# Side-chain swaps in a nanobody against a STAS domain

The target is a STAS domain-containing protein from Pseudomonadota, and the sequence shown may be just one domain of it.

Target sequence: MISCDGDRCTLQGPLTMDNVVAVLDEGSRLLPTGPRIVVDLAGVTEVDSAAVSLLLEWRRTAQRSGRKVEFANLSANLKSLAALYGVSDLLGG

Starting nanobody (VHH): QVQLVESGGGMVQPGGSLRLSCAASGFTFDDYYESWVRRAPGKGPEWVSTIDSRDGDTYYADSVKGRFTISRDNAKNTLYLQMNSLKPEDTALYYCARLDLFPPSLGPDLHWGQGTQVTVSS

Co-folded model of the target and the binder:
Amino acid sequence: MISCDGDRCTLQGPLTMDNVVAVLDEGSRLLPTGPRIVVDLAGVTEVDSAAVSLLLEWRRTAQRSGRKVEFANLSANLKSLAALYGVSDLLGG
Amino acid sequence: QVQLVESGGGMVQPGGSLRLSCAASGFTFDDYYESWVRRAPGKGPEWVSTIDSRDGDTYYADSVKGRFTISRDNAKNTLYLQMNSLKPEDTALYYCARLDLFPPSLGPDLHWGQGTQVTVSS
């Protein structure tokens, strides 16, 4: 699901209630520990509200460590979900 | 199943104040983001404010910073929006929404209320 090159990671495949716990666990092993990382979502195919919850959890975890996570290439569906929950600004917009 | 009920709306003059409430019922989650979103007449939804229940961090749209304050009473499972220095452009139907934080226990269902009307006019 997750591939990283330096401070940029890409996600591939679905991000839904069915797999989001496993993806969080994979991220705990694979996400870089530098002061700024980029998570590229262009490869994410299917989303539900659990995707929004996961991205917010990654943002919160990084912020508590003094790091910044940026999310790139949010799909139209993911942007719509974020807007429905009022969290678009938290995910970069 | 969680239900959200907004209240506290009404008519006020410009410069006035209102406090909105959003009571959650059904069952209670320990971890969530809660938000206020508003829909002005003839416009799409506009995000107003969000609070993170875990640490109490708050976030505001630029149009309301310094005038609105989001807060929560965990014992009452109730979200608040204190609105001061109200302007005619704040006229809208105000909704609350709840997003379960990780790990989510609900399915992909949207959790929001039916809204409470705020009207600011002379």
């Amino acid at each position: 699901m997750i591939s990283c090159d330096g401070d940029r990671c890409t996600l591939q495949g679905p991000l839904t209630m069915d797999n989001v716990v496993a993806v969080l666990d994979e991220g705990s092993r694979l996400l870089p520990t530098g002061p700024r990382i980029v998570v590229d979502l262009a490869g994410v195919t299917e989303v539900d509200s659990a995707a929004v919850s996961l991205l917010l959890e990654w943002r919160r975890t990084a912020q508590r460590s003094g790091r910044k996570v940026e999310f790139a290439n949010l799909s139209a569906n993911l942007k719509s979900l974020a807007a429905l929950y009022g969290v678009s600004d938290l995910l970069g917009g | 199943q969680v239900q959200l009920v907004e209240s506290g709306g009404g008519m006020v003059q410009p410069g006035g104040s209102l406090r909105l409430s959003c009571a959650a019922s059904g069952f209670t989650f320990d971890d969530y983001y809660e938000s206020w979103v508003r829909r002005a007449p003839g416009k799409g939804p506009e995000w107003v404010s969000t609070i993170d229940s875990r640490d109490g961090d708050t976030y505001y749209a630029d149009s309301v910073k310094g005038r609105f304050t989001i807060s929560r009473d965990n014992a009452k499972n109730t979200l608040y929006l204190q609105m001061n220095s109200l302007k005619p452009e704040d006229t809208a139907l105000y909704y609350c929404a709840r997003l379960d934080l990780f790990p989510p226990s609900l399915g992909p269902d949207l959790h929001w209320g039916q809204g409470t009307q705020v009207t600011v006019s002379s």

The site is mostly helical. It includes a hydrophobic patch at target Met17, Val20 and Leu24, a helix carrying target Ser53, Leu56, Glu57 and Arg60, and a stretch from target Leu84 to Leu90.

All structures and binding effects here are computed, not measured. Numbering runs sequentially along each chain, without an antibody scheme. Residues belong to the binder unless marked as the target's. Each variant is built on the running best, initially the starting nanobody.

## Variant 1: Tyr33→Phe + Ser35→Phe + Asp109→Leu

Problem: Do these swaps bring about stronger binding than that of the running best?

Solution: Yes, much stronger binding is predicted. In CDR1, Phe33 keeps tyrosine's contacts with target Leu56, Val87 and Leu90. Ser35 and CDR3's Asp109 both hydrogen-bond to the backbone of target Tyr85; in their place, Phe35 packs against that residue and Leu109 reaches target Met17 and Ala50. Burying more nonpolar surface plausibly outweighs the lost bonds, though no swap is isolated. All three carry forward.

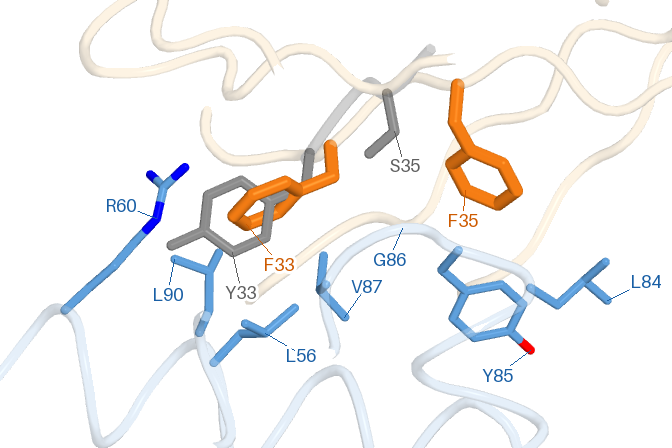
Tyr33→Phe + Ser35→Phe near target Leu56, Tyr85, Val87 and Leu90, with old side chains gray, new ones orange and target residues blue. Here and below, any dashes link polar atoms that lie close in one sampled model; a bond that most other predictions lack is treated as absent in the text.

## Variant 2: Asp31→Asn + Leu99→Asn + Leu110→Pro

Problem: Where does this variant land relative to the running best?

Solution: Far below it in the predictions, with no reliable pose. In the running best, CDR1's Asp31 forms a salt bridge with target Arg60, while CDR3's Leu99 and Leu110 both touch target Tyr85. Losing the charge, losing nonpolar packing or constraining the loop with proline could each be responsible.

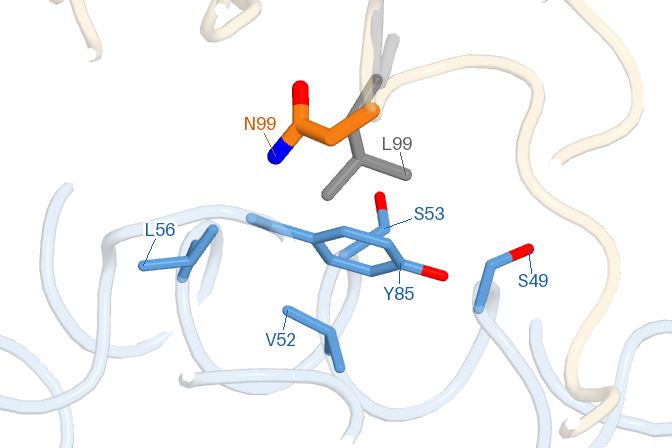
Leu99→Asn, laid onto the earlier pose, near target Val52, Ser53 and Tyr85.

## Variant 3: Arg54→Ile + Asp100→Gly

Problem: What happens to binding in this variant?

Solution: It is predicted to go up. CDR2's Arg54 sits near target Arg60 and Arg64, and isoleucine keeps the packing on target Arg60 without the like charge. In CDR3, Gly100 retains the hydrogen bond to target Ser53, which needs only the binder's backbone. Reduced repulsion is a reasonable explanation, although glycine may contribute. Both swaps carry forward.

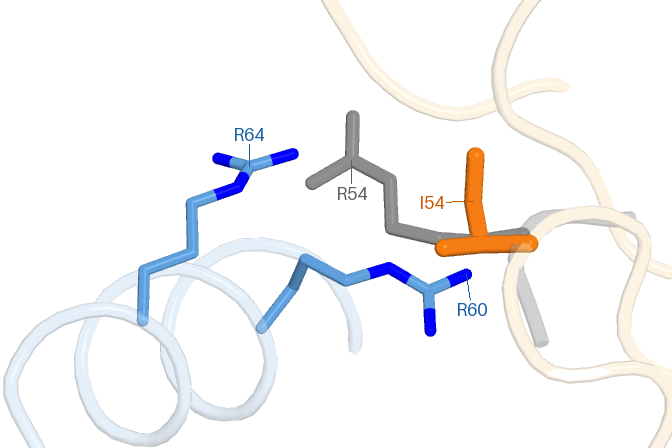
Arg54→Ile beside target Arg60 and Arg64.

## Variant 4: Phe35→Ser + Ile54→Arg

Problem: Do these swaps make the binder–target association less stable?

Solution: Yes, the modelled association becomes far less stable, and its geometry is uncertain. These reversions remove the ring lying against target Tyr85 and restore a positive charge at the position facing target Arg60. Either could hurt. Variant 3 remains the running best.

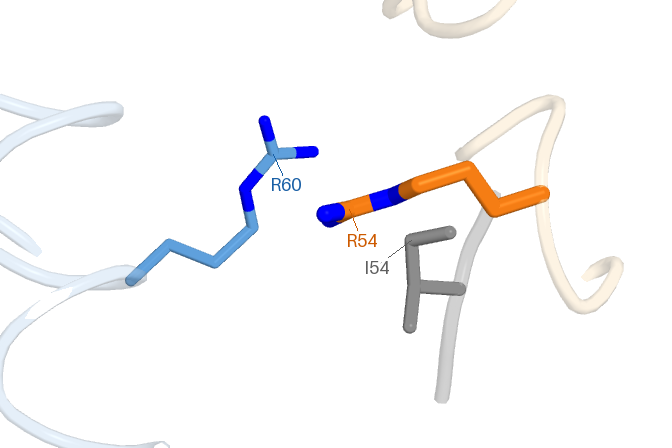
Ile54→Arg with target Arg60.

## Variant 5: Leu99→Ile + Phe102→Met

Problem: Which better describes this variant: a stronger binder than the running best, or a weaker one?

Solution: A much weaker one, by prediction. Ile99 still meets target Val52 and Tyr85. CDR3's Phe102 lies against target Val20, Leu24, Ser53, Leu54 and Glu57, and methionine keeps these neighbors while adding target Val21. The contacts at these positions do not explain the drop; side-chain shape may matter.

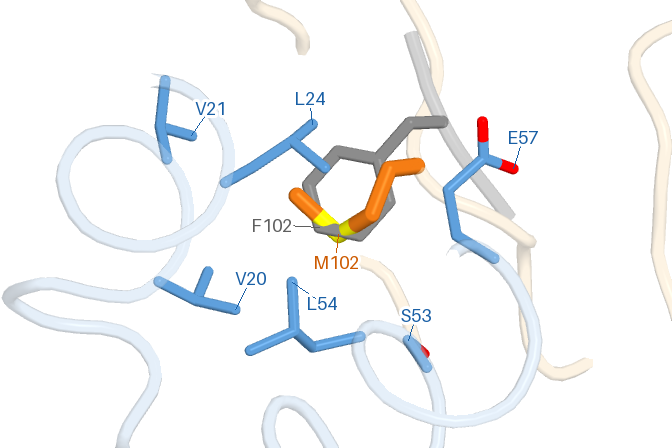
Phe102→Met among target Val20, Val21, Leu24 and Leu54.

## Variant 6: Thr50→Phe + Phe102→Arg

Problem: How should this variant be ranked against the running best in binding the target?

Solution: Far below it in predicted binding, without a dependable pose. CDR2's Thr50 hydrogen-bonds to the backbone of target Tyr85 and touches target Gly86. Phenylalanine lacks the hydroxyl and may crowd that spot, while Arg102 brings charge to a position facing largely nonpolar surface.

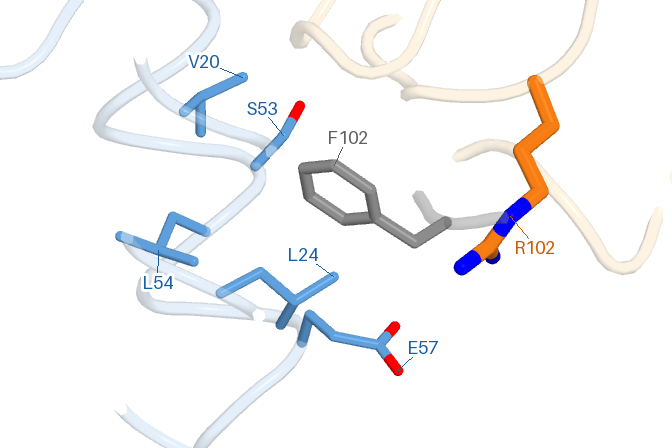
Phe102→Arg, laid onto the earlier pose, near target Val20, Leu24 and Glu57.

## Variant 7: Phe33→Leu + Phe102→Lys

Problem: Do these swaps bring about stronger binding than that of the running best?

Solution: No, computed binding weakens sharply. Leu33 only grazes target Leu56 and Val87, losing the ring's reach to target Arg60 and Leu90. Lys102 touches target Glu57 but leaves the hydrophobic patch and approaches the like charge of target Arg64. Both positions appear to lose useful packing.

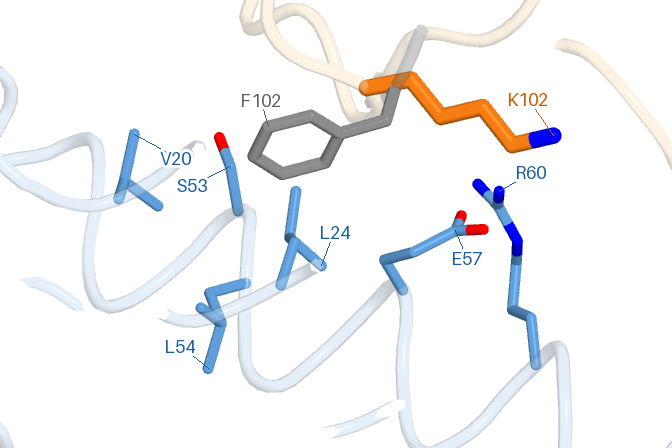
Phe102→Lys with target Val20, Leu24, Glu57 and Arg60.

## Variant 8: Asp31→Glu + Phe102→Asn + Leu110→Phe

Problem: Where does this variant land relative to the running best?

Solution: Far below it, as modelled. Glu31 only brushes target Arg60 and Arg64, where aspartate forms salt bridges. Asn102 makes no lasting contact, and Phe110 keeps target Ser49 but loses target Tyr85. Every swap gives something up, so the cost may be shared.

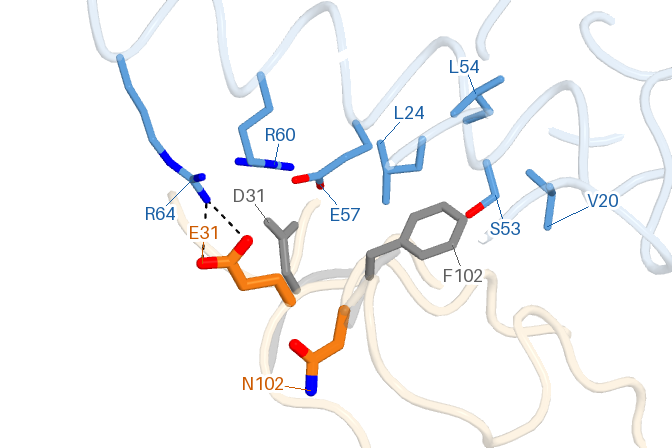
Phe102→Asn + Asp31→Glu with target Val20, Leu24, Arg60 and Arg64.

## Variant 9: Leu101→Ile + Phe102→Tyr + Leu109→Asp

Problem: What happens to binding in this variant?

Solution: It is expected to fall steeply. CDR3 shifts: whereas Leu101 rests on target Ser53 and Leu56, Ile101 takes over Phe102's patch, leaving Tyr102 with only target Leu24. Asp109 loses target Met17 and Ala50, nonpolar partners ill suited to a carboxylate. Refilling the patch with a neighbor apparently does not compensate.

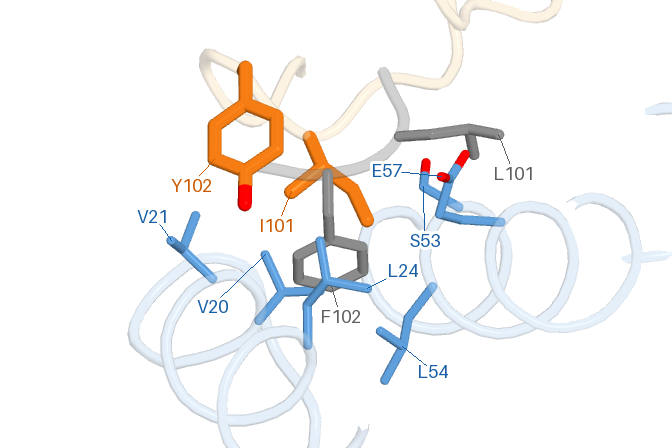
Leu101→Ile + Phe102→Tyr near target Val20, Leu24 and Leu54, with the old binder laid onto the new pose.

## Variant 10: Phe33→Tyr + Ile54→Tyr

Problem: Do these swaps make the binder–target association less stable?

Solution: No, predicted stability is about the same. Tyr33 keeps target Leu56, Val87 and Leu90 and hydrogen-bonds to target Arg60, against which Tyr54 packs as isoleucine does. Both positions seem to tolerate tyrosine, unless opposing effects cancel. Neither swap is kept.

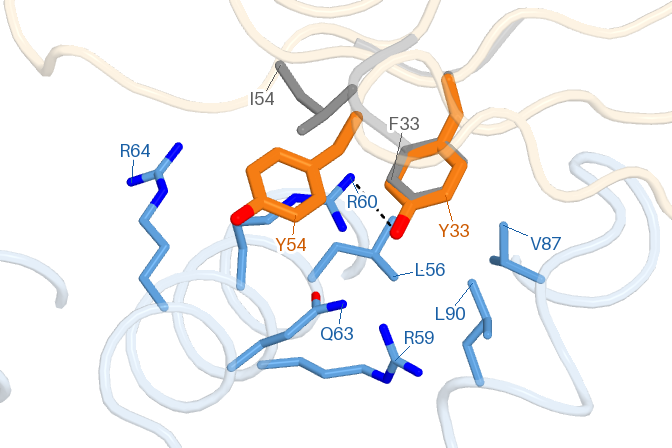
Phe33→Tyr + Ile54→Tyr near target Leu56, Arg60, Val87 and Leu90.

## Variant 11: Thr50→Leu + Leu101→Tyr

Problem: Is this variant a stronger binder than the running best, or a weaker one?

Solution: It is predicted to be much weaker and cannot be placed reliably. Leucine cannot reproduce threonine's side-chain hydrogen bond to the backbone of target Tyr85, and Tyr101 may be too bulky beside target Ser53 and Leu56. Without a pose, both explanations are tentative.

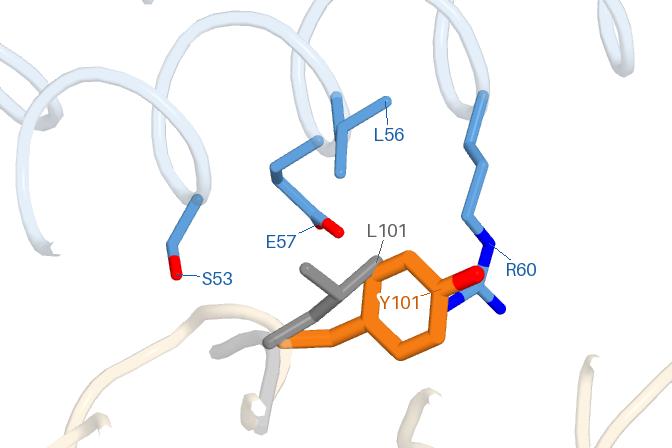
Leu101→Tyr with target Ser53, Leu56, Glu57 and Arg60.

## Variant 12: Phe33→Tyr + Leu101→Glu

Problem: How should this variant be ranked against the running best in binding the target?

Solution: Far below it in computed binding, with no convincing complex. Tyr33 is tolerated in variant 10, so suspicion falls on Glu101. It replaces nonpolar packing on target Leu56 with a charge that is costly to bury and could repel target Glu57.

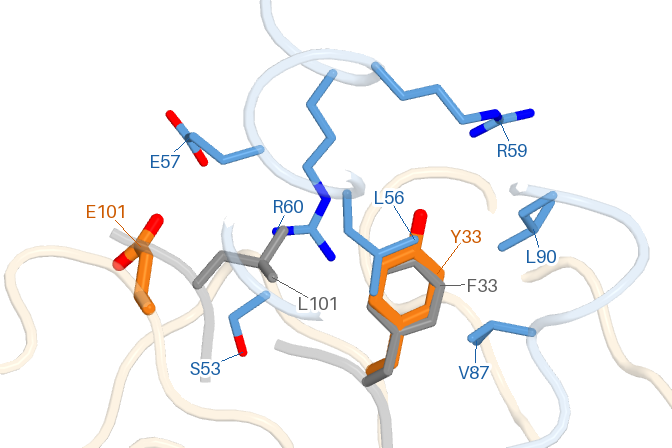
Phe33→Tyr + Leu101→Glu with target Ser53, Leu56, Glu57 and Val87.

## Variant 13: Thr50→Ser + Phe102→Leu

Problem: Do these swaps bring about stronger binding than that of the running best?

Solution: No, predicted binding weakens greatly. Ser50 preserves the hydrogen bond but loses target Gly86. Leu102 stays on the hydrophobic patch but no longer reaches target Glu57, and Asp31 loses its salt bridges. Similar chemistry in smaller side chains seems insufficient here.

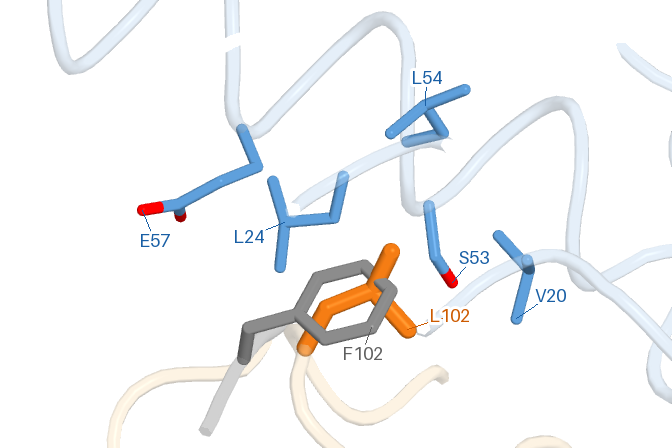
Phe102→Leu with target Val20, Leu24, Leu54 and Glu57.

## Variant 14: Leu101→Phe + Leu109→Asp

Problem: Where does this variant land relative to the running best?

Solution: The predictions put it far below. Phe101 moves from target Leu56 toward target Val20, Val21 and Leu24, while Phe102 loses target Val20, suggesting that the rings compete. Asp109 has no stable partner, and Pro108 meets target Met17 instead.

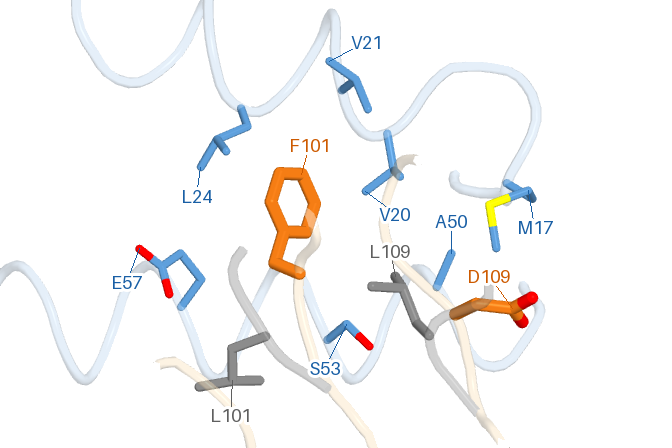
Leu101→Phe + Leu109→Asp with target Met17, Val20, Leu24 and Ala50.

## Variant 15: Phe33→Tyr + Phe35→Ser

Problem: What happens to binding in this variant?

Solution: It is predicted to drop sharply. Tyr33 retains its packing and adds a hydrogen bond to target Arg60. Ser35 trades ring packing on target Tyr85 for a hydrogen bond to its backbone. Given variant 10, losing Phe35 is the likelier cause, which also fits variants 1 and 4.

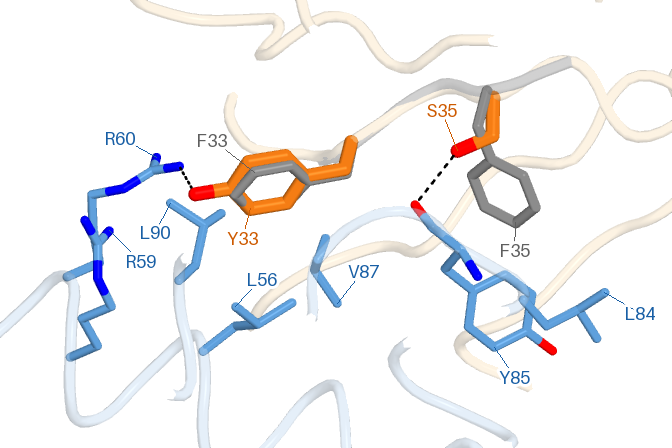
Phe33→Tyr + Phe35→Ser near target Leu56, Arg60 and Tyr85.

## Variant 16: Phe33→Val + Asp55→Leu

Problem: Do these swaps make the binder–target association less stable?

Solution: Yes, far less stable in the model. Val33 touches target Leu56 and Val87 but falls short of target Arg60 and Leu90, and Asp52 loses its salt bridge to target Arg60. CDR2's position 55 makes no steady contact either way. Losing the ring probably matters, as in variant 7, though Leu55 could act indirectly.

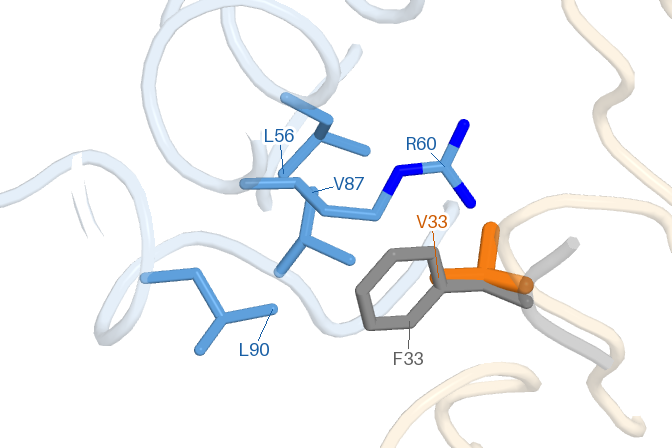
Phe33→Val with target Leu56, Arg60, Val87 and Leu90.

## Variant 17: Thr50→Asn + Leu99→Tyr + Leu101→Glu

Problem: Which better describes this variant: a stronger binder than the running best, or a weaker one?

Solution: A far weaker one is expected, and no trustworthy pose emerges. Tyr99 may overfill leucine's space between target Val52 and Tyr85, Asn50 may miss threonine's hydrogen bond, and Glu101 again puts charge at a packing position. These effects cannot be separated.

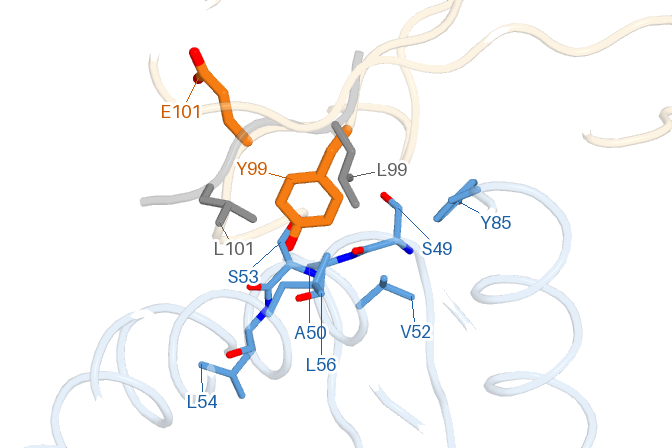
Leu99→Tyr + Leu101→Glu, laid onto the earlier pose, near target Val52, Leu56 and Tyr85.

## Variant 18: Phe102→Arg + Leu109→Asp

Problem: How should this variant be ranked against the running best in binding the target?

Solution: Far below it in modelled binding. Neither new side chain holds a contact, whereas Phe102 covers target Val20 and Leu24, and Leu109 covers target Met17 and Ala50. The charged replacements presumably favor water over these nonpolar surfaces. Variant 3 is still the running best.

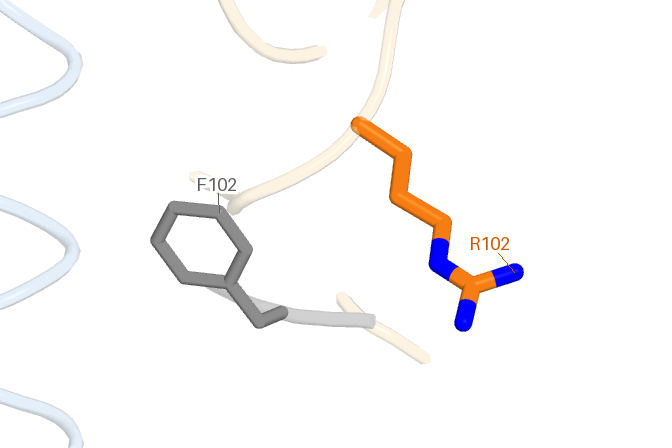
Phe102→Arg, with the old binder laid onto the new pose and no target residue close enough to draw.

## Variant 19: Phe29→Ser + Tyr59→Met

Problem: Do these swaps bring about stronger binding than that of the running best?

Solution: Yes, stronger binding is predicted. CDR1's position 29 has no persistent target contact before or after, and CDR2's Met59 rests on target Leu90 as tyrosine does. The contacts leave the gain unexplained; flexible methionine might fit better, or Ser29 might alter its loop. Both swaps carry forward.

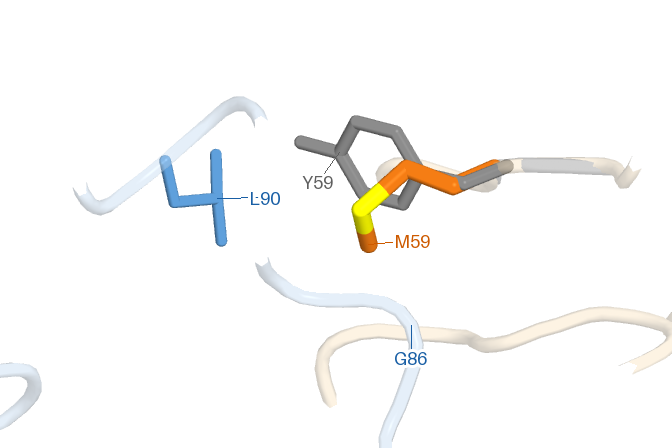
Tyr59→Met beside target Gly86 and Leu90.

## The resulting design

Variant 19 is the overall best, predicted to bind far better than the start, with a confidently modelled interface. It carries Phe29→Ser + Tyr33→Phe + Ser35→Phe + Arg54→Ile + Tyr59→Met + Asp100→Gly + Asp109→Leu.

Final sequence: QVQLVESGGGMVQPGGSLRLSCAASGFTSDDYFEFWVRRAPGKGPEWVSTIDSIDGDTMYADSVKGRFTISRDNAKNTLYLQMNSLKPEDTALYYCARLGLFPPSLGPLLHWGQGTQVTVSS

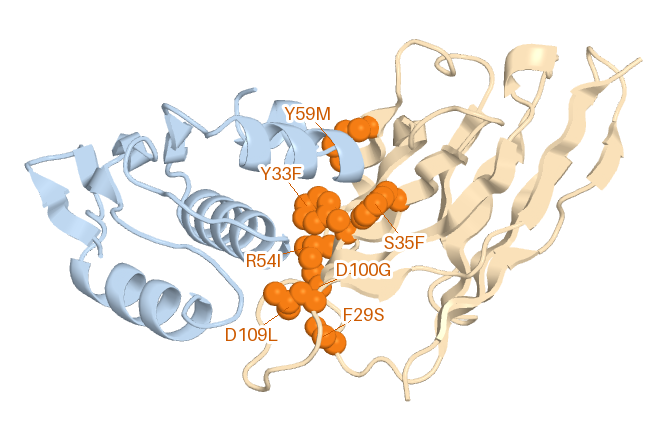
The final complex, with the target pale blue, the binder pale orange and side chains that differ from the start as orange spheres.

## What this target wants from a binder

The predictions favor broad nonpolar packing, although every variant combines swaps, so preferences at single positions are inferences. Aromatic rings appear central: phenylalanine or tyrosine at 33 against target Leu56, Val87 and Leu90, Phe35 against target Tyr85, and Phe102 against target Val20 and Leu24. Leucines at 99, 101, 109 and 110 fill in around them.

The favored designs also keep Thr50 bonded to the backbone of target Tyr85, and the backbone of position 100 bonded to target Ser53. Around target Arg60 they place Asp31, Asp52 and an uncharged residue at 54. Met59 on target Leu90 is favored together with Ser29.

The predictions argue against charge at 101, 102 or 109, arginine at 54, smaller side chains at 33, 35 or 102, and added bulk at 50, 99 or 101. Even conservative swaps deserve caution at 102, where every variant lacking phenylalanine is predicted to bind far worse.